# Shaping a minibinder against a polymerase nucleotidyl transferase domain

The starting design is a 66-residue helical minibinder that rests its second and third helices against a polymerase nucleotidyl transferase domain-containing protein from Thermodesulfobacteriales. Every structure and binding outcome here comes from prediction rather than measurement.

Target: MANNNKWTQKLRKLLNEFCEKNKVEEVEVYLFGSRAWGKPMRASDFDLVIKGPSYIISELREFLEESTFPYEVDVVWWEELSDELRKKILTQGEKWI

Starting design: SLPESLRRLLARGEAFIRENYPGDEKLLRRLRRAIAGADDDPDHREILAPVFTPAEAERFYRYQAQ

Structure prediction before any mutation:
């Protein structure tokens, strides 16, 4: 949890910019993993799951790679997750969009 | 524009990384991105949180104090 508030807010802003630029509608984005329910380390990735059309995954990865965001952001598609992880995300994750 | 304090932080950070982690271009890139993405924020420890573990950060701050 140490000192991630600034960078968390920057990532959320980047996600909103992505959605506006690409006119993305009908998607949900959840934060999961150590930053949502664990104890993140200094270089811990942000784990994001996208609930929406699969083409958004590669588009978002490219957008983030081209940004100045310093952390790794692991973007996964909702349809690739196990039922167990989906349930955990819905109960213990953070819905960002 | 990059404030003078952040320019100094970048220069000292690059020197520290080159001396202590020679050839780690991924870490240099992470430092450059953290500095470039920082606002006019006086909290340099927060800016460098993506770059250094707490132990590395302590070593870096001792390096800066010399």
């Amino acid at each position: 949890m140490a000192n991630n508030n600034k960078w968390t807010q920057k990532l959320r802003k980047l996600l909103n910019e992505f959605c506006e630029k690409n006119k993305v509608e009908e998607v949900e984005v959840y934060l999961f993993g150590s930053r949502a329910w664990g104890k993140p380390m200094r270089a811990s990735d942000f784990d994001l799951v996208i609930k929406g059309p699969s083409y958004i995954i590669s588009e978002l990865r490219e957008f983030l790679e081209e940004s100045t965001f310093p952390y790794e952001v692991d973007v996964v598609w909702w349809e690739e997750l196990s039922d167990e992880l989906r349930k955990k995300i819905l109960t213990q994750g953070e819905k960002w969009i | 524009s990059l404030p003078e304090s952040l320019r100094r932080l970048l220069a000292r950070g690059e020197a520290f990384i080159r001396e202590n982690y020679p050839g780690d271009e991924k870490l240099l890139r992470r430092l450059r991105r953290a500095i470039a993405g920082a606002d006019d924020d006086p909290d340099h420890r927060e800016i460098l949180a993506p770059v250094f573990t707490p132990a590395e950060a302590e070593r870096f701050y001792r390096y800066q104090a010399q």

At the center, binder A34 and P50 lie against target W7 and P70, with P50 also reaching Y71. Binder R30 and R33 lean on the same proline, and R29 pairs with target E65. On one flank, binder D39, D41 and E46 meet the target's K10 and K6; on another, binder V51, T53 and E56 gather around target R42.

Each round changes a few binder residues in the parent sequence, meaning the best design so far, and is judged against it.

## The central patch and flanking loops

Round 1 makes D39→A/D43→E/P50→A. D39 forms a salt bridge with target K10, D43 has no lasting partner, and P50 sits on target W7, P70 and Y71. In silico, affinity falls sharply, and the binder cannot be placed reliably. Alanine offers less surface than proline to those rings, a plausible cause, though the three changes cannot be separated.

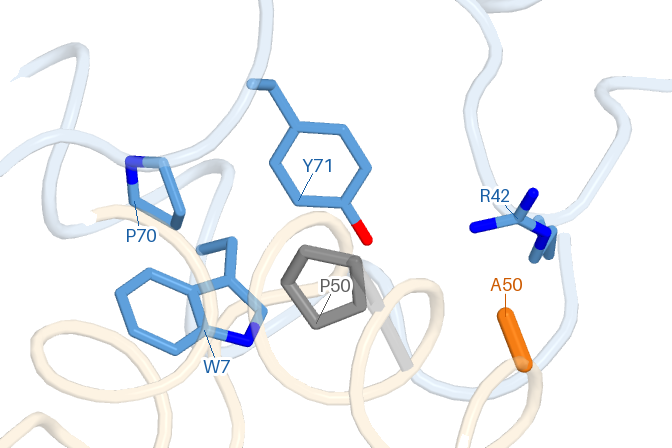
P50→A, overlaid on the parent's pose near target W7, P70 and Y71, with the old side chain gray, the new one orange and target residues blue. Dashes in these pictures mark polar contacts in a single prediction; only those that persist from model to model count as bonds in the text.

In round 2, D41→E/F52→T alters an aspartate paired with target K6 and a phenylalanine that grazes target R42. The interface is predicted to become much weaker, with no dependable docking. Since D41→E keeps its charge, I suspect the loss of an aromatic side chain that may support the binder's own fold.

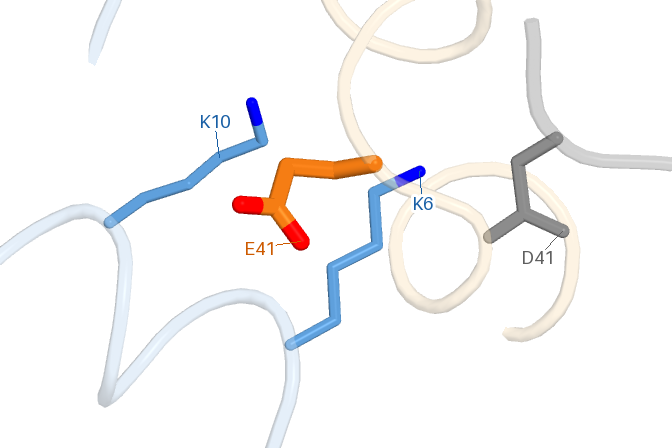
D41→E, overlaid on the parent's pose beside target K6 and K10.

Round 3 tries R33→G/F52→L. R33 hydrogen-bonds to the backbone of target E65 and F69 and rests on P70, while F52 again only skims R42. The pair is expected to weaken binding, and the pose becomes uncertain. Glycine cannot replace the arginine's hydrogen bonds and tends to loosen a helix, but the change at 52 may contribute too.

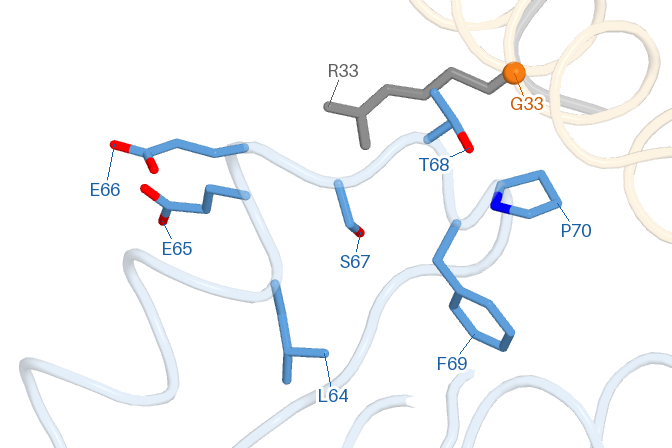
R33→G beside the target stretch from L64 to P70.

Round 4 brings L6→R/T53→S. Binder L6 makes no regular contact, and T53 leans on target R42. When this is modeled, the complex is about as stable as before. S53 still meets R42 and R6 stays clear of the target, suggesting that threonine's methyl group matters little. The starting design remains the parent.

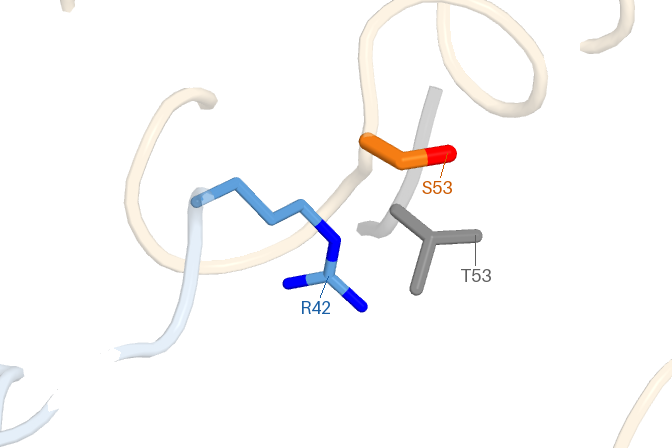
T53→S next to target R42.

## The second helix and the lysine flank

Round 5 makes K26→R/D39→E, replacing a lysine that brushes target E72 and the aspartate paired with target K10. Computed affinity improves, and this variant becomes the parent sequence. R26 forms a salt bridge with target D45, while E39 lets go of K10. Binder R30 also gains a bridge to D45 and a hydrogen bond to the P70 backbone, and R33 trades its bond to the target's F69 backbone for a bridge to E65. Arginine's broad guanidinium group suits these carboxylates and is the likelier source of the gain, although it is not tested alone.

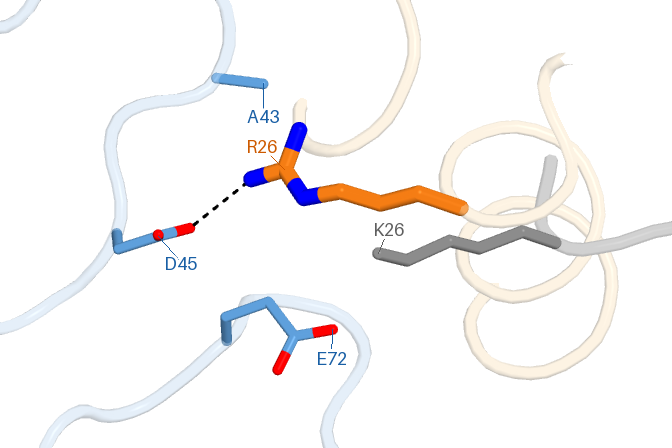
K26→R among target A43, D45 and E72.

Round 6 is E46→D/Q64→Y. In the new parent, the backbone of E46 hydrogen-bonds to target W7, and Q64 has no partner. The modeled interface becomes weaker. D46 pairs with target K6 in place of the W7 bond, and Y64 finds nothing. Binder R26 and R29 gain bridges to target E72 and E65, but R30 loses its hold on D45 and the P70 backbone. Such mixed changes give no clear cause.

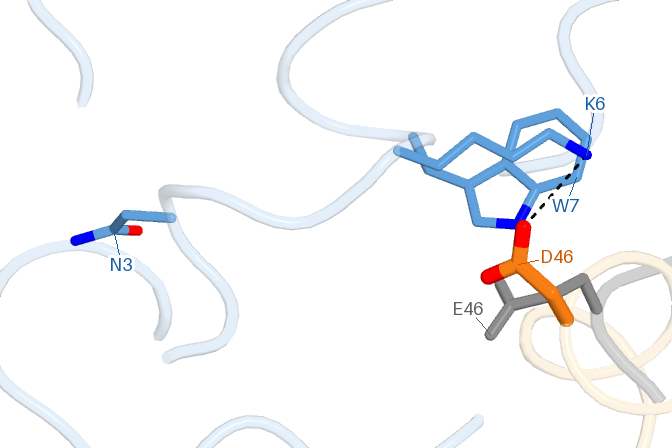
E46→D near target N3, K6 and W7.

Round 7 combines R30→L/A36→L/E46→Y. R30 bridges to target D45, bonds to the A43 and P70 backbone, and lies against P70 and Y71. A36 just reaches target T68, and E46 has its W7 bond. The combination is expected to weaken binding severely, and no trustworthy pose emerges. Leucine can make none of R30's polar contacts, which is probably costly, though the added bulk at 36 and 46 could also interfere.

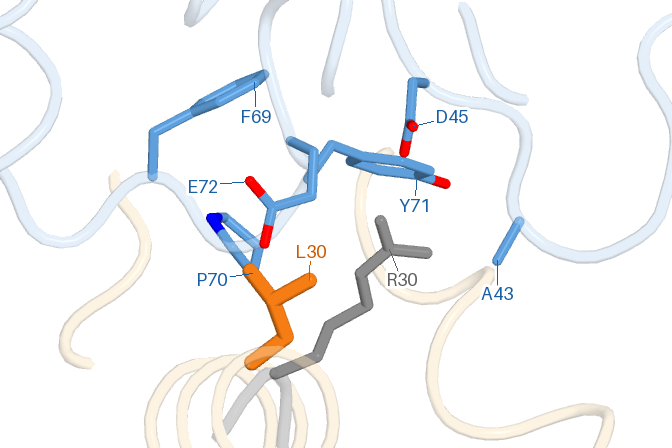
R30→L, overlaid on the parent's pose among target A43, D45, P70 and Y71.

In round 8, D41→E/E46→D lengthens the acid that lies against and pairs with target K6, and shortens the one bonded to W7. The modeled complex is destabilized. E41 keeps the salt bridge, but D46 only grazes K6 and W7. Despite some new polar contacts along the second helix, binder R30 slips from target Y71 and the P70 backbone, and T53 leaves R42. Preserving charge apparently need not preserve the fit.

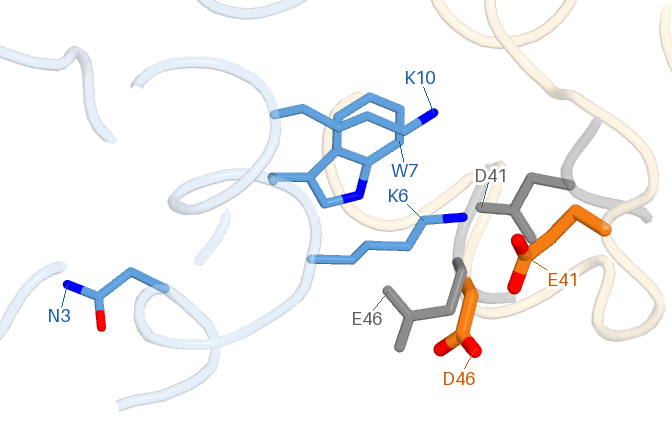
D41→E and E46→D beside target K6, W7 and K10.

Round 9 tests R8→A/A15→E/E46→D, joining two first-helix positions that do not engage the target to the one bonded to target W7. Predicted affinity declines. A8 and E15 remain out of contact, and D46 again exchanges the W7 bond for a bridge to K6. Binder R29 and R33 gain polar contacts while R30 loses its bond to the target's P70 backbone; the contacts alone do not explain the decline.

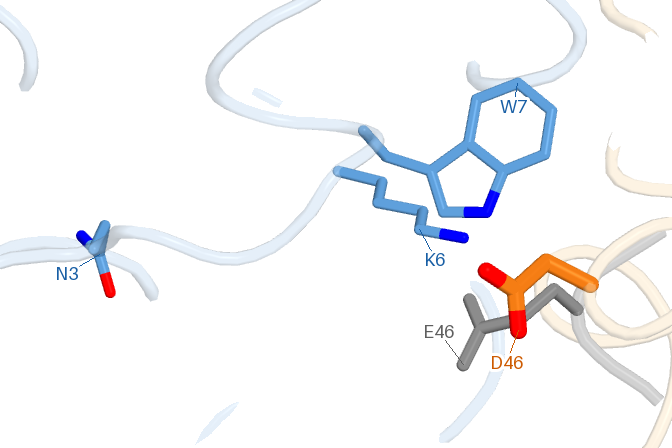
E46→D with target N3, K6 and W7.

Round 10 makes R8→A/D41→E/E46→D, covering the unengaged R8 and the acids that meet target K6 and W7. Again the predicted interface is weaker. E41 now bridges to both K6 and K10, and D46 to K6, but the W7 bond is absent and binder R30 gives up target D45 and the P70 backbone. Extra ion pairs with flexible, exposed lysines may simply be worth little.

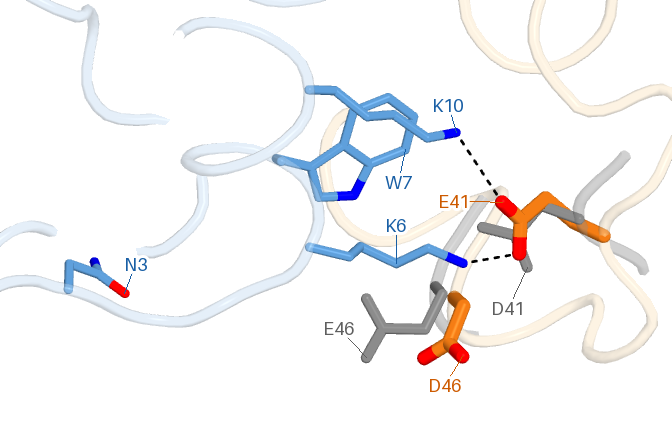
E46→D and D41→E near target K6, W7 and K10.

## Around the tryptophan and the third helix

Round 11 is L31→F/I47→V/P50→A. L31 has no regular target contact, I47 brushes target W7, and P50 covers W7, P70 and Y71. Binding is expected to be far weaker, and the model cannot settle on a placement. Trimming two side chains near the tryptophan could leave that patch poorly filled, while F31 might disturb the binder's interior.

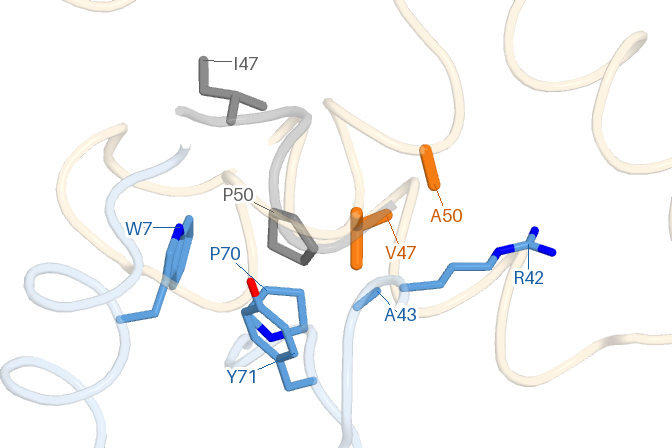
P50→A and I47→V, overlaid on the parent's pose by target W7, P70 and Y71.

Round 12 introduces A34→Q/D41→Q, where A34 sits against target P70 and D41 pairs with target K6. In the model the complex is strongly destabilized and its geometry is unreliable. Glutamine may be too large and polar for the space beside P70, and at 41 it also removes a charge.

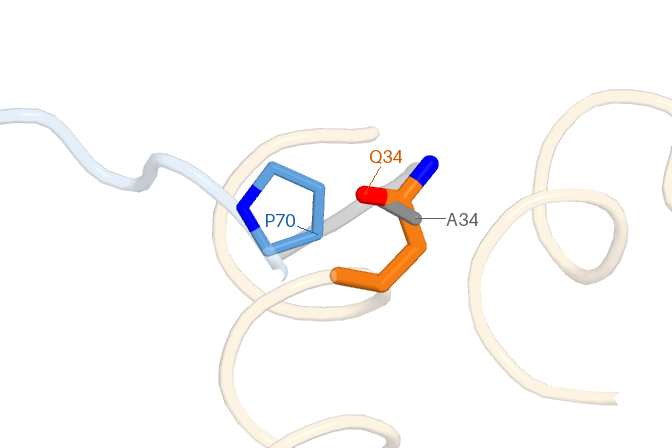
A34→Q beside target P70.

In round 13, I35→V/D41→E/E46→D adds a residue with no target partner to the pair meeting target K6 and W7. Computed affinity drops. V35 makes no contact, E41 holds K6, and D46 is only marginally in touch with K6 and W7. Binder R33 picks up target T68 and F69, while R30 loses Y71 and the P70 backbone. This resembles round 8 and may reflect a similarly loosened fit.

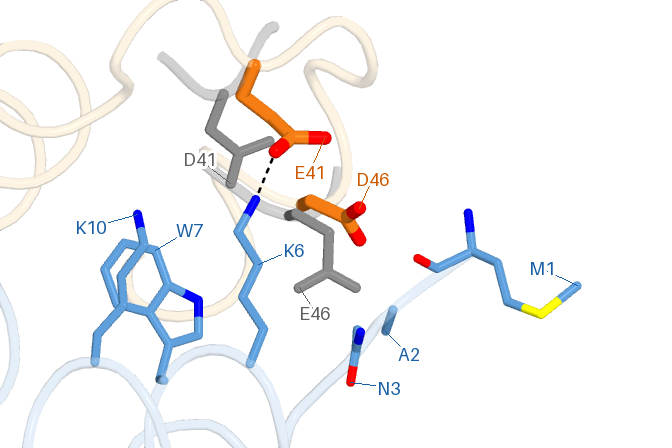
E46→D and D41→E facing target N3, K6, W7 and K10.

Round 14 tries R8→A/H44→L/P50→A. Of these, only P50 engages the target, at W7, P70 and Y71. The interface is predicted to be much weaker, with no credible docking. Every variant carrying A50 has fared this way, with different companions each time, which points toward the proline.

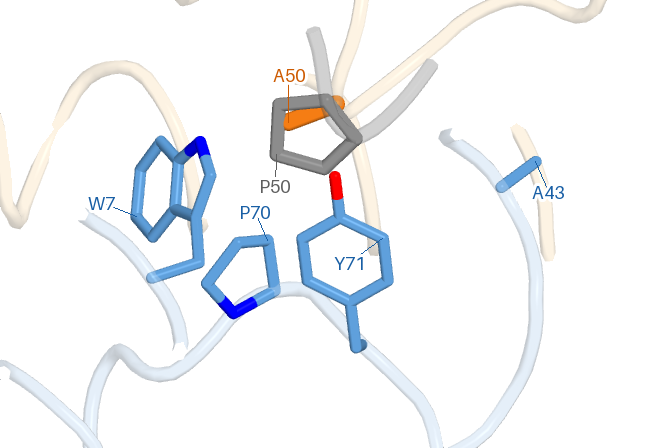
P50→A near target W7, A43, P70 and Y71.

Round 15 puts aromatic rings at the position bonded to target W7 and at the central proline, with E46→Y/P50→F. This is expected to weaken binding greatly, and the pose is again unresolved. If the proline fits through its compact shape, a larger hydrophobic group would not substitute, though Y46 also appears in the heavy loss of round 7.

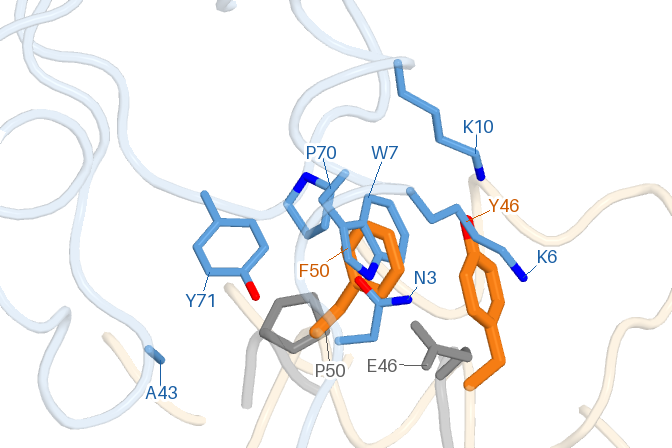
P50→F and E46→Y, overlaid on the parent's pose by target K6, W7, P70 and Y71.

Round 16 makes L27→K/H44→F/E46→D. L27 skims target R42, H44 has no stable partner, and E46 bonds to target W7. The modeled complex is greatly stabilized, and all three changes are carried forward. D46 now lies against K6 and pairs with it while keeping the backbone bond to W7. Binder R26 and R30 gain bridges to target E72, and R29 to E65, whereas the R33–E65 and D41–K6 bridges disappear. R30 loses its P70 backbone bond here too, so that loss alone cannot account for the earlier declines.

Neither K27 nor F44 holds the target steadily. Because D46 has otherwise appeared only in poorer variants, I infer that one or both help indirectly, perhaps by adjusting how the helices sit.

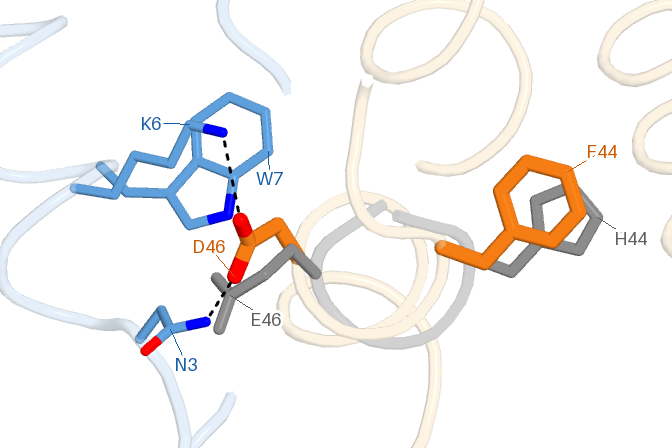
E46→D and H44→F near target N3, K6 and W7.

## The assembled interface

The best design overall comes from round 16 and carries K26→R/L27→K/D39→E/H44→F/E46→D. Its interface is modeled with confidence, and it is predicted to bind far better than the start.

Final design: SLPESLRRLLARGEAFIRENYPGDERKLRRLRRAIAGAEDDPDFRDILAPVFTPAEAERFYRYQAQ

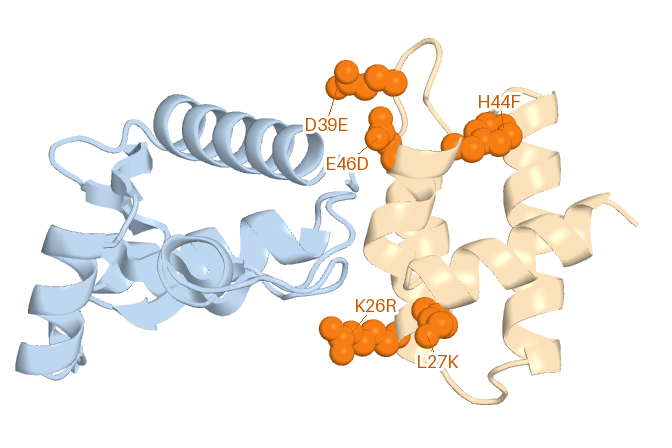
The whole final complex, with the target pale blue, the binder pale orange and side chains that differ from the start as orange spheres.

The predictions favor a compact nonpolar center, with binder A34 and P50 against target W7, P70 and Y71. Beside it they favor arginines along the second helix: R26, R29 and R30 for the target's D45, E65 and E72, and R33 for the backbone of its L64–F69 stretch. At the edges, binder A49, F52 and P54 hold target R42 through backbone bonds and close contact, and a short acid at 46 suits target K6 and W7, though it comes out ahead only alongside K27 and F44.

They argue against replacing P50, enlarging A34, removing R30 or R33, putting tyrosine at 46, or giving up F52, with the caution that each was tried only alongside other changes. Adding salt bridges to the target's lysines does not by itself promise better predicted binding.